Scientist: The target is a DUF2203 domain-containing protein from Pseudomonadota, possibly just one domain: MPFEFRINVCREPRAFSLAEARALFPLVQRITLAAYKELEPVRRRLEAALPASPEIREIERQYETVVRRWVGKMERLGLVVKGLWLVDFDTGDGYLCWKFPELRIGHYHGYQEDFAGRRPLRDIVEELDPDWAHA

The starting design is a 76-residue minibinder: GVDLEGNTVTFRFDIPGLSPALRERLAERLQPYSDELQAVADNQEEFERAYERVEREMPSLEAEFERLAAEERRRQ

Predicted starting complex, target first:
Amino acid sequence: MPFEFRINVCREPRAFSLAEARALFPLVQRITLAAYKELEPVRRRLEAALPASPEIREIERQYETVVRRWVGKMERLGLVVKGLWLVDFDTGDGYLCWKFPELRIGHYHGYQEDFAGRRPLRDIVEELDPDWAHA
Amino acid sequence: GVDLEGNTVTFRFDIPGLSPALRERLAERLQPYSDELQAVADNQEEFERAYERVEREMPSLEAEFERLAAEERRRQ
């Protein structure tokens, strides 16, 4: 009979300032790189598998496990996952947007826009001087 | 291993022949991990760090209790 031990934790959702997002970013980047590296051998096995191979379902389960774990970690940090490896930091009026392997949080888009409509963060700060951009 | 879904953390092990006494000892061994996660639950950065640490330690704990269960079986 399997052993289980459960606890409940309570975490609060949040909106980020730019400074808060930047402070968190090294952790986000590290977790994402680790997940990317974990997924690479699984992806290669899936691409190499023969069509209708009996192992495909197991490889797919491994793929889903890595992705779901990464999504969970991002969501526990208060981020919105928009795709693999794409996360948004909610500022209260839009999203600071980051996609691995970009070296920094360099883009922003409003709530009504998506990744394709994101703009350089510098332009947004210069044009709007938003409250979340100040320390 | 350990899994988090929503706000529920589940420690899960499939150890053959885990006796009621060893189940109780395993629960006692997990209590400090539970306490750590609950203590930092309202700080997203600290929670993720603690969760990663807990996640890394679960294979060793499982192996320990697999050995303890095997030792109990030999004495019977």
């Amino acid at each position: 009979m399997p052993f289980e031990f459960r606890i409940n934790v309570c975490r609060e959702p949040r909106a980020f300032s730019l400074a808060e997002a930047r402070a968190l970013f090294p952790l986000v980047q590290r977790i994402t790189l680790a997940a990317y590296k974990e997924l690479e051998p699984v992806r290669r096995r899936l691409e190499a598998a023969l069509p209708a191979s009996p192992e495909i379902r197991e490889i797919e389960r491994q793929y889903e496990t890595v992705v779901r774990r990464w999504v969970g970690k991002m969501e526990r940090l208060g981020l919105v996952v928009k795709g693999l490896w794409l996360v948004d930091f909610d500022t209260g009026d839009g999203y600071l947007c980051w996609k691995f392997p970009e070296l920094r949080i360099g883009h922003y888009h409003g709530y009504q826009e998506d990744f394709a409509g994101r703009r350089p963060l510098r332009d947004i700060v210069e044009e709007l001087d938003p409250d979340w951009a100040h320390a | 291993g350990v899994d988090l879904e929503g706000n529920t953390v589940t420690f899960r092990f499939d150890i053959p022949g885990l006796s009621p006494a060893l189940r109780e000892r395993l629960a006692e061994r997990l209590q400090p991990y539970s306490d750590e996660l609950q203590a930092v639950a309202d700080n997203q950065e600290e929670f993720e760090r603690a969760y990663e640490r807990v996640e890394r330690e679960m294979p060793s704990l499982e192996a320990e209790f697999e050995r303890l269960a095997a030792e109990e079986r030999r004495r019977q």

How does it sit?

Colleague: Its second strand pairs with the target's strand from Phe3 to Ile7, and its first helix covers target Phe3, Phe5 and Ile7. Its second helix meets the target's helices around Leu24 and Arg76. All structures and binding effects here are computed, not measured. Each round modifies the template, the best design so far.

Scientist: Round 1 is L4M/Q38M. Binder Leu4 touches target Arg76, and Gln38 hydrogen-bonds to target Asn8's backbone. Does the binder attach better afterwards?

Colleague: No, less well in the prediction. Met4 only grazes Arg76, and Met38 trades the hydrogen bond for contact with target Val9. Either could be responsible.

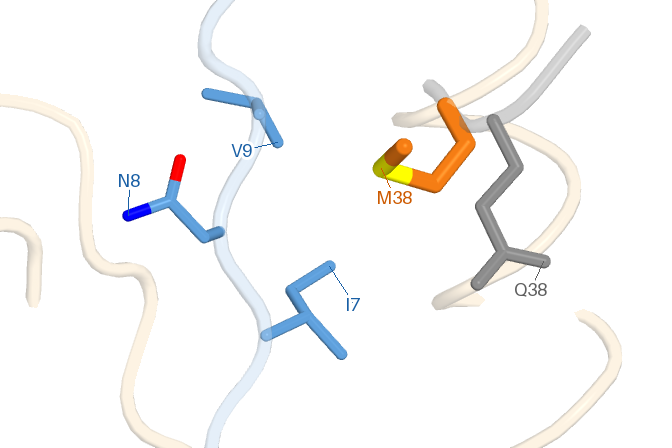
Q38M near target Ile7, Asn8 and Val9, with the old side chain gray, the new orange and target residues blue. Each close-up shows one of several predicted models, with close polar atoms joined by dashes; the discussion ignores those that don't recur across predictions.

Scientist: In the binder, Phe11 pairs with and rests against target Phe5, while Leu37 covers target Ile7. How does F11H/L37G look?

Colleague: Very poor; predicted binding deteriorates sharply, with no reliable placement. A more polar ring and a missing side chain probably leave that greasy strand poorly covered.

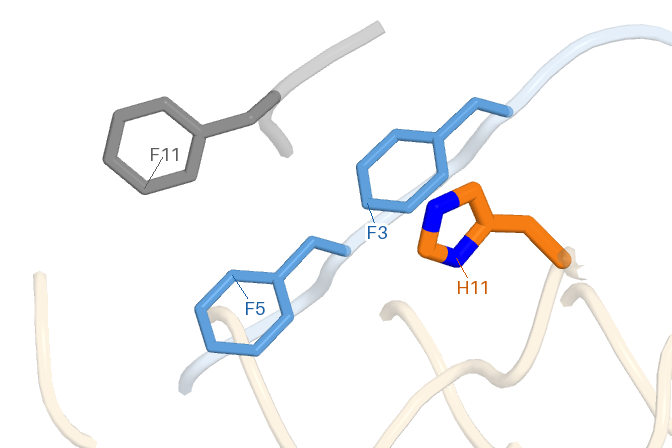
F11H overlaid on the template's pose, beside target Phe3 and Phe5.

Scientist: Next, L4F/R23E/Q44E. Binder Leu4 touches target Arg76; Arg23 hydrogen-bonds to the target's backbone at Met1 and Pro2, and Gln44 at Glu12 and Gly78. Might this bind more poorly?

Colleague: Yes, poorer binding is expected, and the pose is uncertain. Glutamate cannot donate hydrogen bonds to backbone carbonyls, which may contribute.

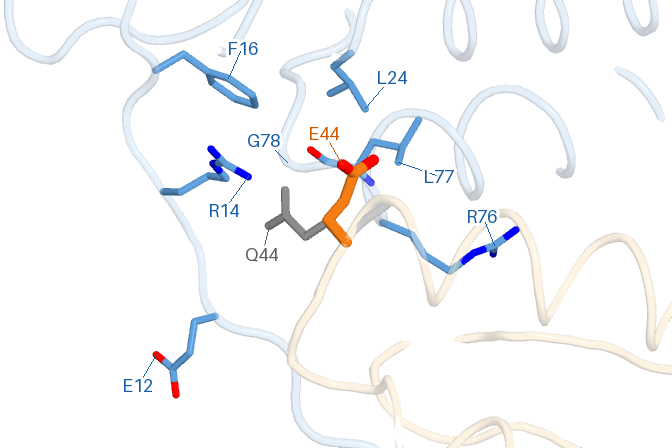
Q44E overlaid on the template's pose, near target Glu12, Arg14 and Gly78.

Scientist: I can only afford improvements. Does N7D/V9F/T10Y qualify? Binder Asn7 bonds to target Val9 and Arg11, binder Val9 pairs with target Ile7, and Thr10 touches target Glu4 and Arg6.

Colleague: It doesn't; predicted binding plunges, without a dependable pose. Two large rings might crowd the paired strands.

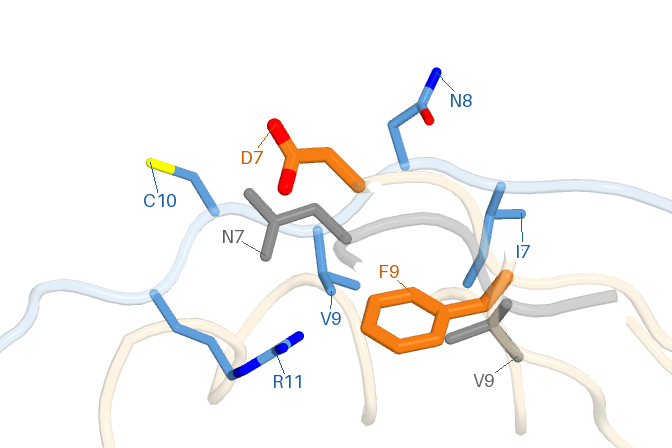
V9F and N7D overlaid on the template's pose, along target Ile7 to Arg11.

Scientist: Binder Gly6's backbone bonds to target Arg11, and Leu26 lies against target Phe3. Does G6R/L26R improve attachment?

Colleague: No, it is predicted to attach far less well, and no clear arrangement emerges. Arginine may strain the turn or bring charge into the nonpolar patch.

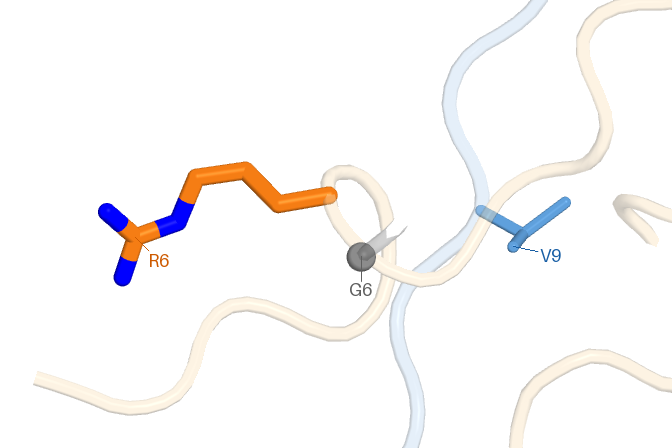
G6R overlaid on the template's pose, near target Val9.

Scientist: How does D42N/E45V/E48L look? Binder Asp42 brushes target Cys10, Glu45 touches target Leu24, and Glu48 lies against target Lys73 and Leu77, forming a salt bridge with Arg76.

Colleague: Promising: predicted binding improves, so this becomes the template. Val45 meets target Leu27, and Leu48 nestles among target Ile31, Lys73, Arg76 and Leu77; Asn42 stays peripheral. Nonpolar side chains plausibly suit this leucine-rich surface enough to offset the lost salt bridge, though no substitution is isolated.

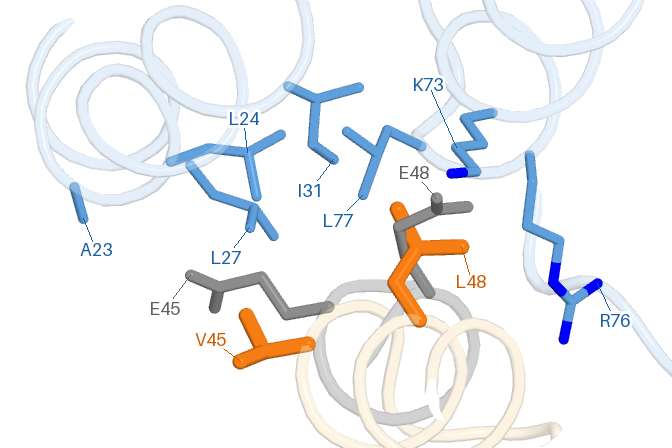
E48L and E45V among target Leu24, Leu27, Ile31, Lys73, Arg76 and Leu77.

Scientist: Binder Leu37 covers target Ile7, and Tyr51 now touches target Lys73. Might L37K/Y51M bind more poorly?

Colleague: Yes, much poorer binding is expected, with no trustworthy pose. Both variants losing Leu37 fare badly, suggesting Ile7 needs its nonpolar cover, although each carries another substitution.

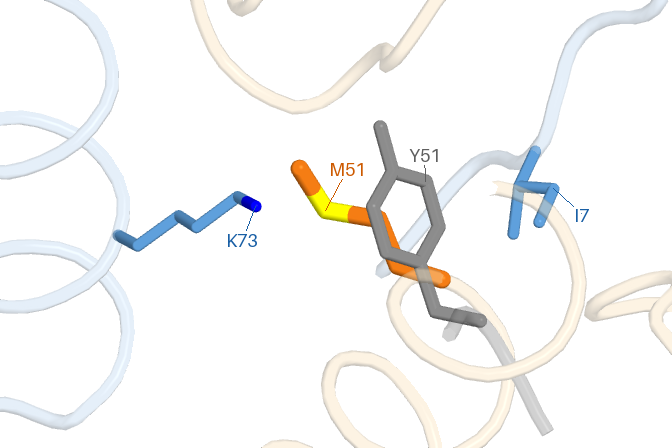
Y51M with target Ile7 and Lys73.

Scientist: Does G6A/E52L make my budget? Binder Gly6 now skims target Arg76, and Glu52 forms salt bridges with target Arg30 and Lys73.

Colleague: It doesn't; computed binding falls steeply. Ala6's backbone bonds to Arg76, and Leu52 contacts target Ile31 and Lys73, but both bridges vanish. That may be the cost, or the turn may need glycine, whose replacement has now accompanied two large drops.

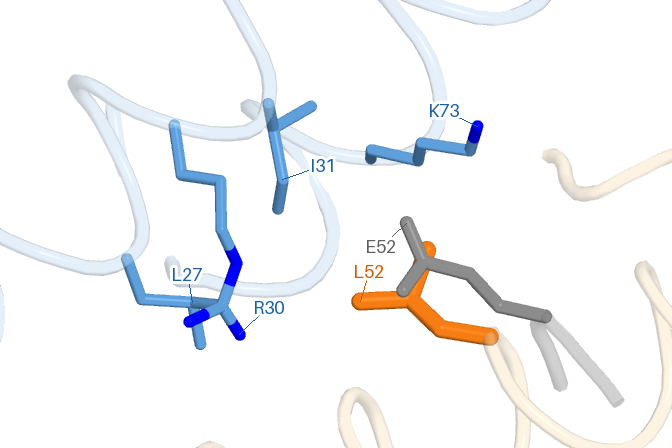
E52L near target Leu27, Arg30, Ile31 and Lys73.

Scientist: Binder Leu4 touches target Gly72 and Arg76; Ala41 touches target Val9 and bonds through its backbone to Arg76. Does L4H/A41G attach better?

Colleague: Yes, it is modelled to attach better, and both substitutions carry forward. His4 hydrogen-bonds to Arg76, while Gly41 keeps no consistent contact. Histidine's polar ring may suit arginine, or glycine may relax the loop.

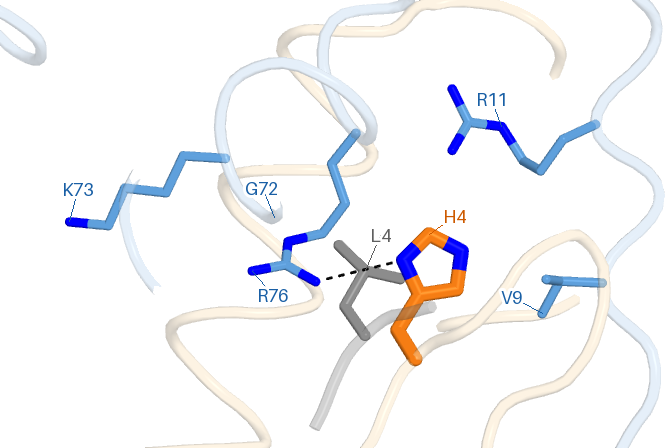
L4H near target Gly72, Lys73 and Arg76.

Scientist: How does T8W/L30F look? Binder Thr8 grazes target Arg6, Ile7 and Val9; Leu30 sits against target Phe3 and Phe5.

Colleague: Very poor; predicted binding drops heavily and the placement is unreliable. Both replacements are bulkier, so crowding is plausible.

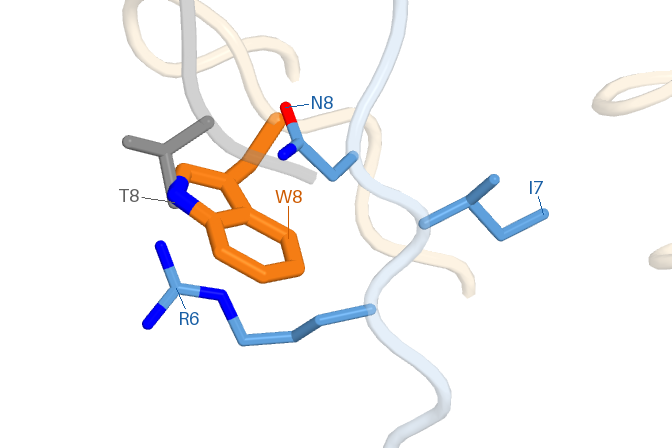
T8W beside target Arg6, Ile7 and Asn8.

Scientist: Binder Asn7 bonds to the target's backbone at Val9 and Arg11, Arg12 forms a salt bridge with target Glu4, and Asn42 brushes target Cys10 to Glu12. Might N7E/R12F/N42Y bind more poorly?

Colleague: Yes, far more poorly in the model. Glu7 keeps only the Val9 pairing, Phe12 hardly reaches Glu4, and Tyr42 leans on Glu12. The lost polar contacts may contribute.

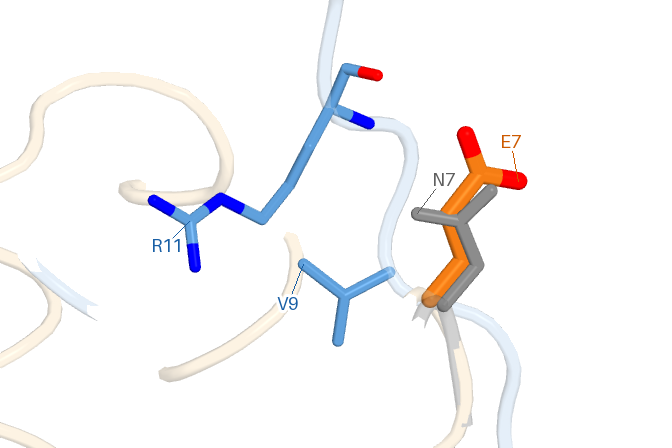
N7E near target Val9 and Arg11.

Scientist: Is L26V/F47D worth funding? Binder Leu26 covers target Phe3, and Phe47 lies against target Val9, Arg11 and Arg76.

Colleague: No; predicted binding collapses, leaving no convincing pose. Despite the nearby arginines, aspartate probably cannot replace the ring's broad surface, and valine shortens the reach toward Phe3.

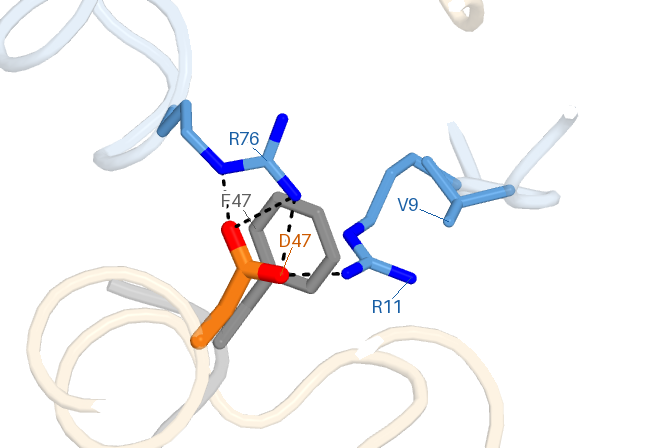
F47D among target Val9, Arg11 and Arg76.

Scientist: Binder His4 bonds to target Arg76, Thr8 skims the target's strand, and binder Val9 fits against target Ile7 and Val9. Does H4F/T8S/V9I attach better?

Colleague: No, far less well by prediction, with the pose unresolved. Phenylalanine cannot make histidine's hydrogen bond, and position 9 may lack room for anything larger.

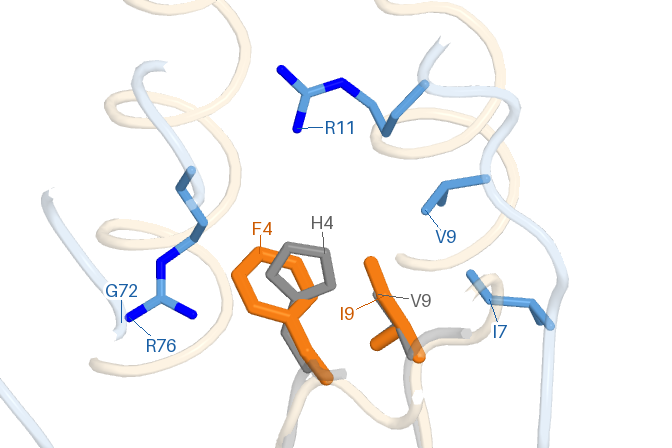
V9I and H4F overlaid on the template's pose, near target Ile7, Val9 and Arg76.

Scientist: How does R12L/L30H look? Binder Arg12 bridges to target Glu4 but sits near the like-charged Arg6; Leu30 contacts target Phe3 and Phe5.

Colleague: Poor; modelled binding deteriorates. Leu12 touches target Pro2, His30 retains only Phe5, and binder Phe13 slips off Phe3. Uncovering Phe3 is a plausible cause.

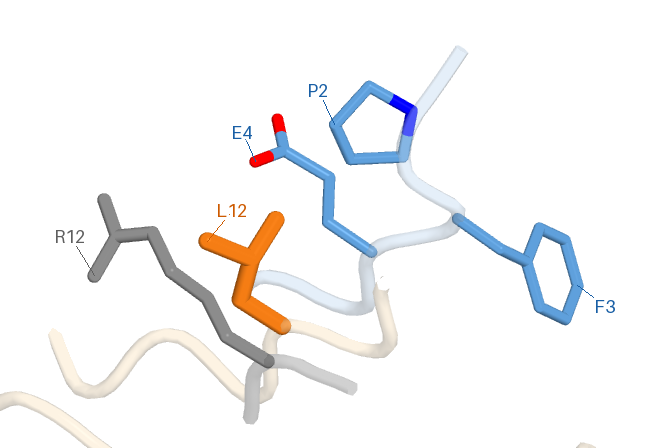
R12L beside target Pro2, Phe3 and Glu4.

Scientist: Might R12I/Y51F bind more poorly? It also removes binder Arg12's bridge to target Glu4, and Tyr51 now rests on target Arg76.

Colleague: No; predicted binding is similar, and the template stays. Ile12 lies against Glu4, and Phe51 keeps Arg76. The salt bridge looks dispensable, perhaps because repulsion from target Arg6 goes too, though Phe51 could mask a loss.

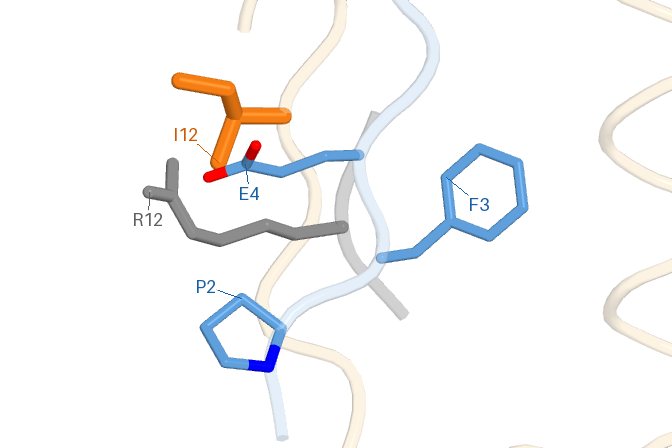
R12I beside target Pro2, Phe3 and Glu4.

Scientist: Does T8D/F11M qualify for my budget? Binder Thr8 makes only light contact, while Phe11 pairs with and covers target Phe5.

Colleague: It doesn't; computed binding goes down. Asp8 bonds to target Asn8, and Met11 keeps the pairing and reaches target Ile7, which binder Leu37 no longer touches. Flexible methionine may fit less snugly than the ring.

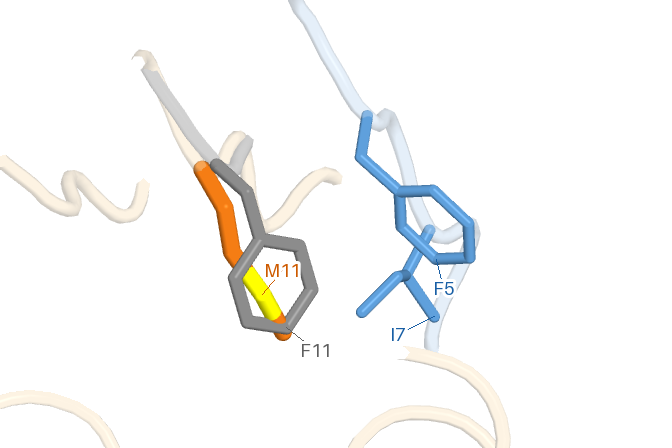
F11M against target Phe5 and Ile7.

Scientist: Binder Gln38 touches target Ile7 and bonds to Asn8's backbone, while Tyr51 rests on target Arg76. Does Q38K/Y51F attach better?

Colleague: Yes, it is predicted to attach better and becomes the template. Lys38 keeps Ile7 but loses the hydrogen bond, and Phe51 stays on Arg76. Binder Gln44 gains bonds to target Glu20 and Arg14's backbone. Y51F brought no gain alongside R12I, hinting at Lys38, but its contacts don't explain the improvement.

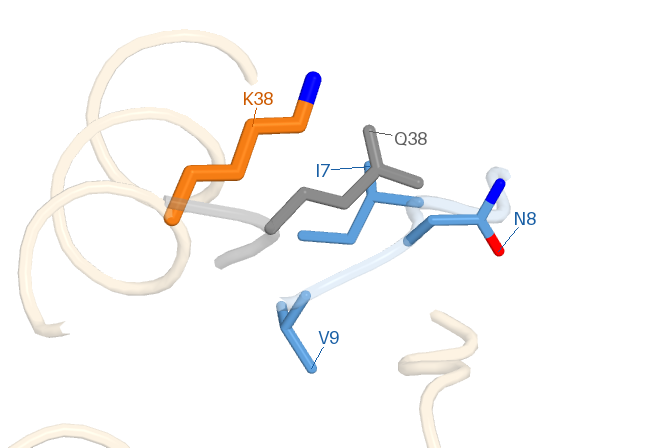
Q38K near target Ile7, Asn8 and Val9.

Scientist: Which design is best overall?

Colleague: That one, carrying L4H/Q38K/A41G/D42N/E45V/E48L/Y51F. It has a confidently modelled interface and is predicted to bind far better than the start: GVDHEGNTVTFRFDIPGLSPALRERLAERLQPYSDELKAVGNNQVEFLRAFERVEREMPSLEAEFERLAAEERRRQ

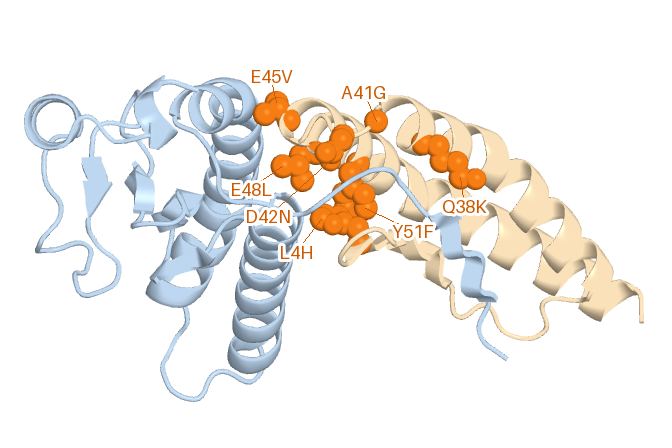
The final complex, with the target pale blue, the binder pale orange and side chains differing from the start as orange spheres.

Scientist: So what does this target want?

Colleague: Substitutions came in groups, so individual preferences are inferences. The predictions favor backbone pairing through binder positions 7, 9, 11 and 13, with nonpolar cover for target Phe3, Phe5 and Ile7: compact Val9, aromatic Phe11 and Phe13, and leucines at 26, 30 and 37.

On the binder's second helix, they favor Val45 and Leu48 against the target's helical surface, and rings at 47 and 51 near target Arg11 and Arg76. Polar His4, Arg23, Asn42 and Gln44 supply hydrogen bonds around the edges, while position 12 appears to accept arginine or isoleucine.

They argue against putting charge or cavities into the nonpolar cover, crowding the paired strand, or replacing binder Gly6 and Glu52.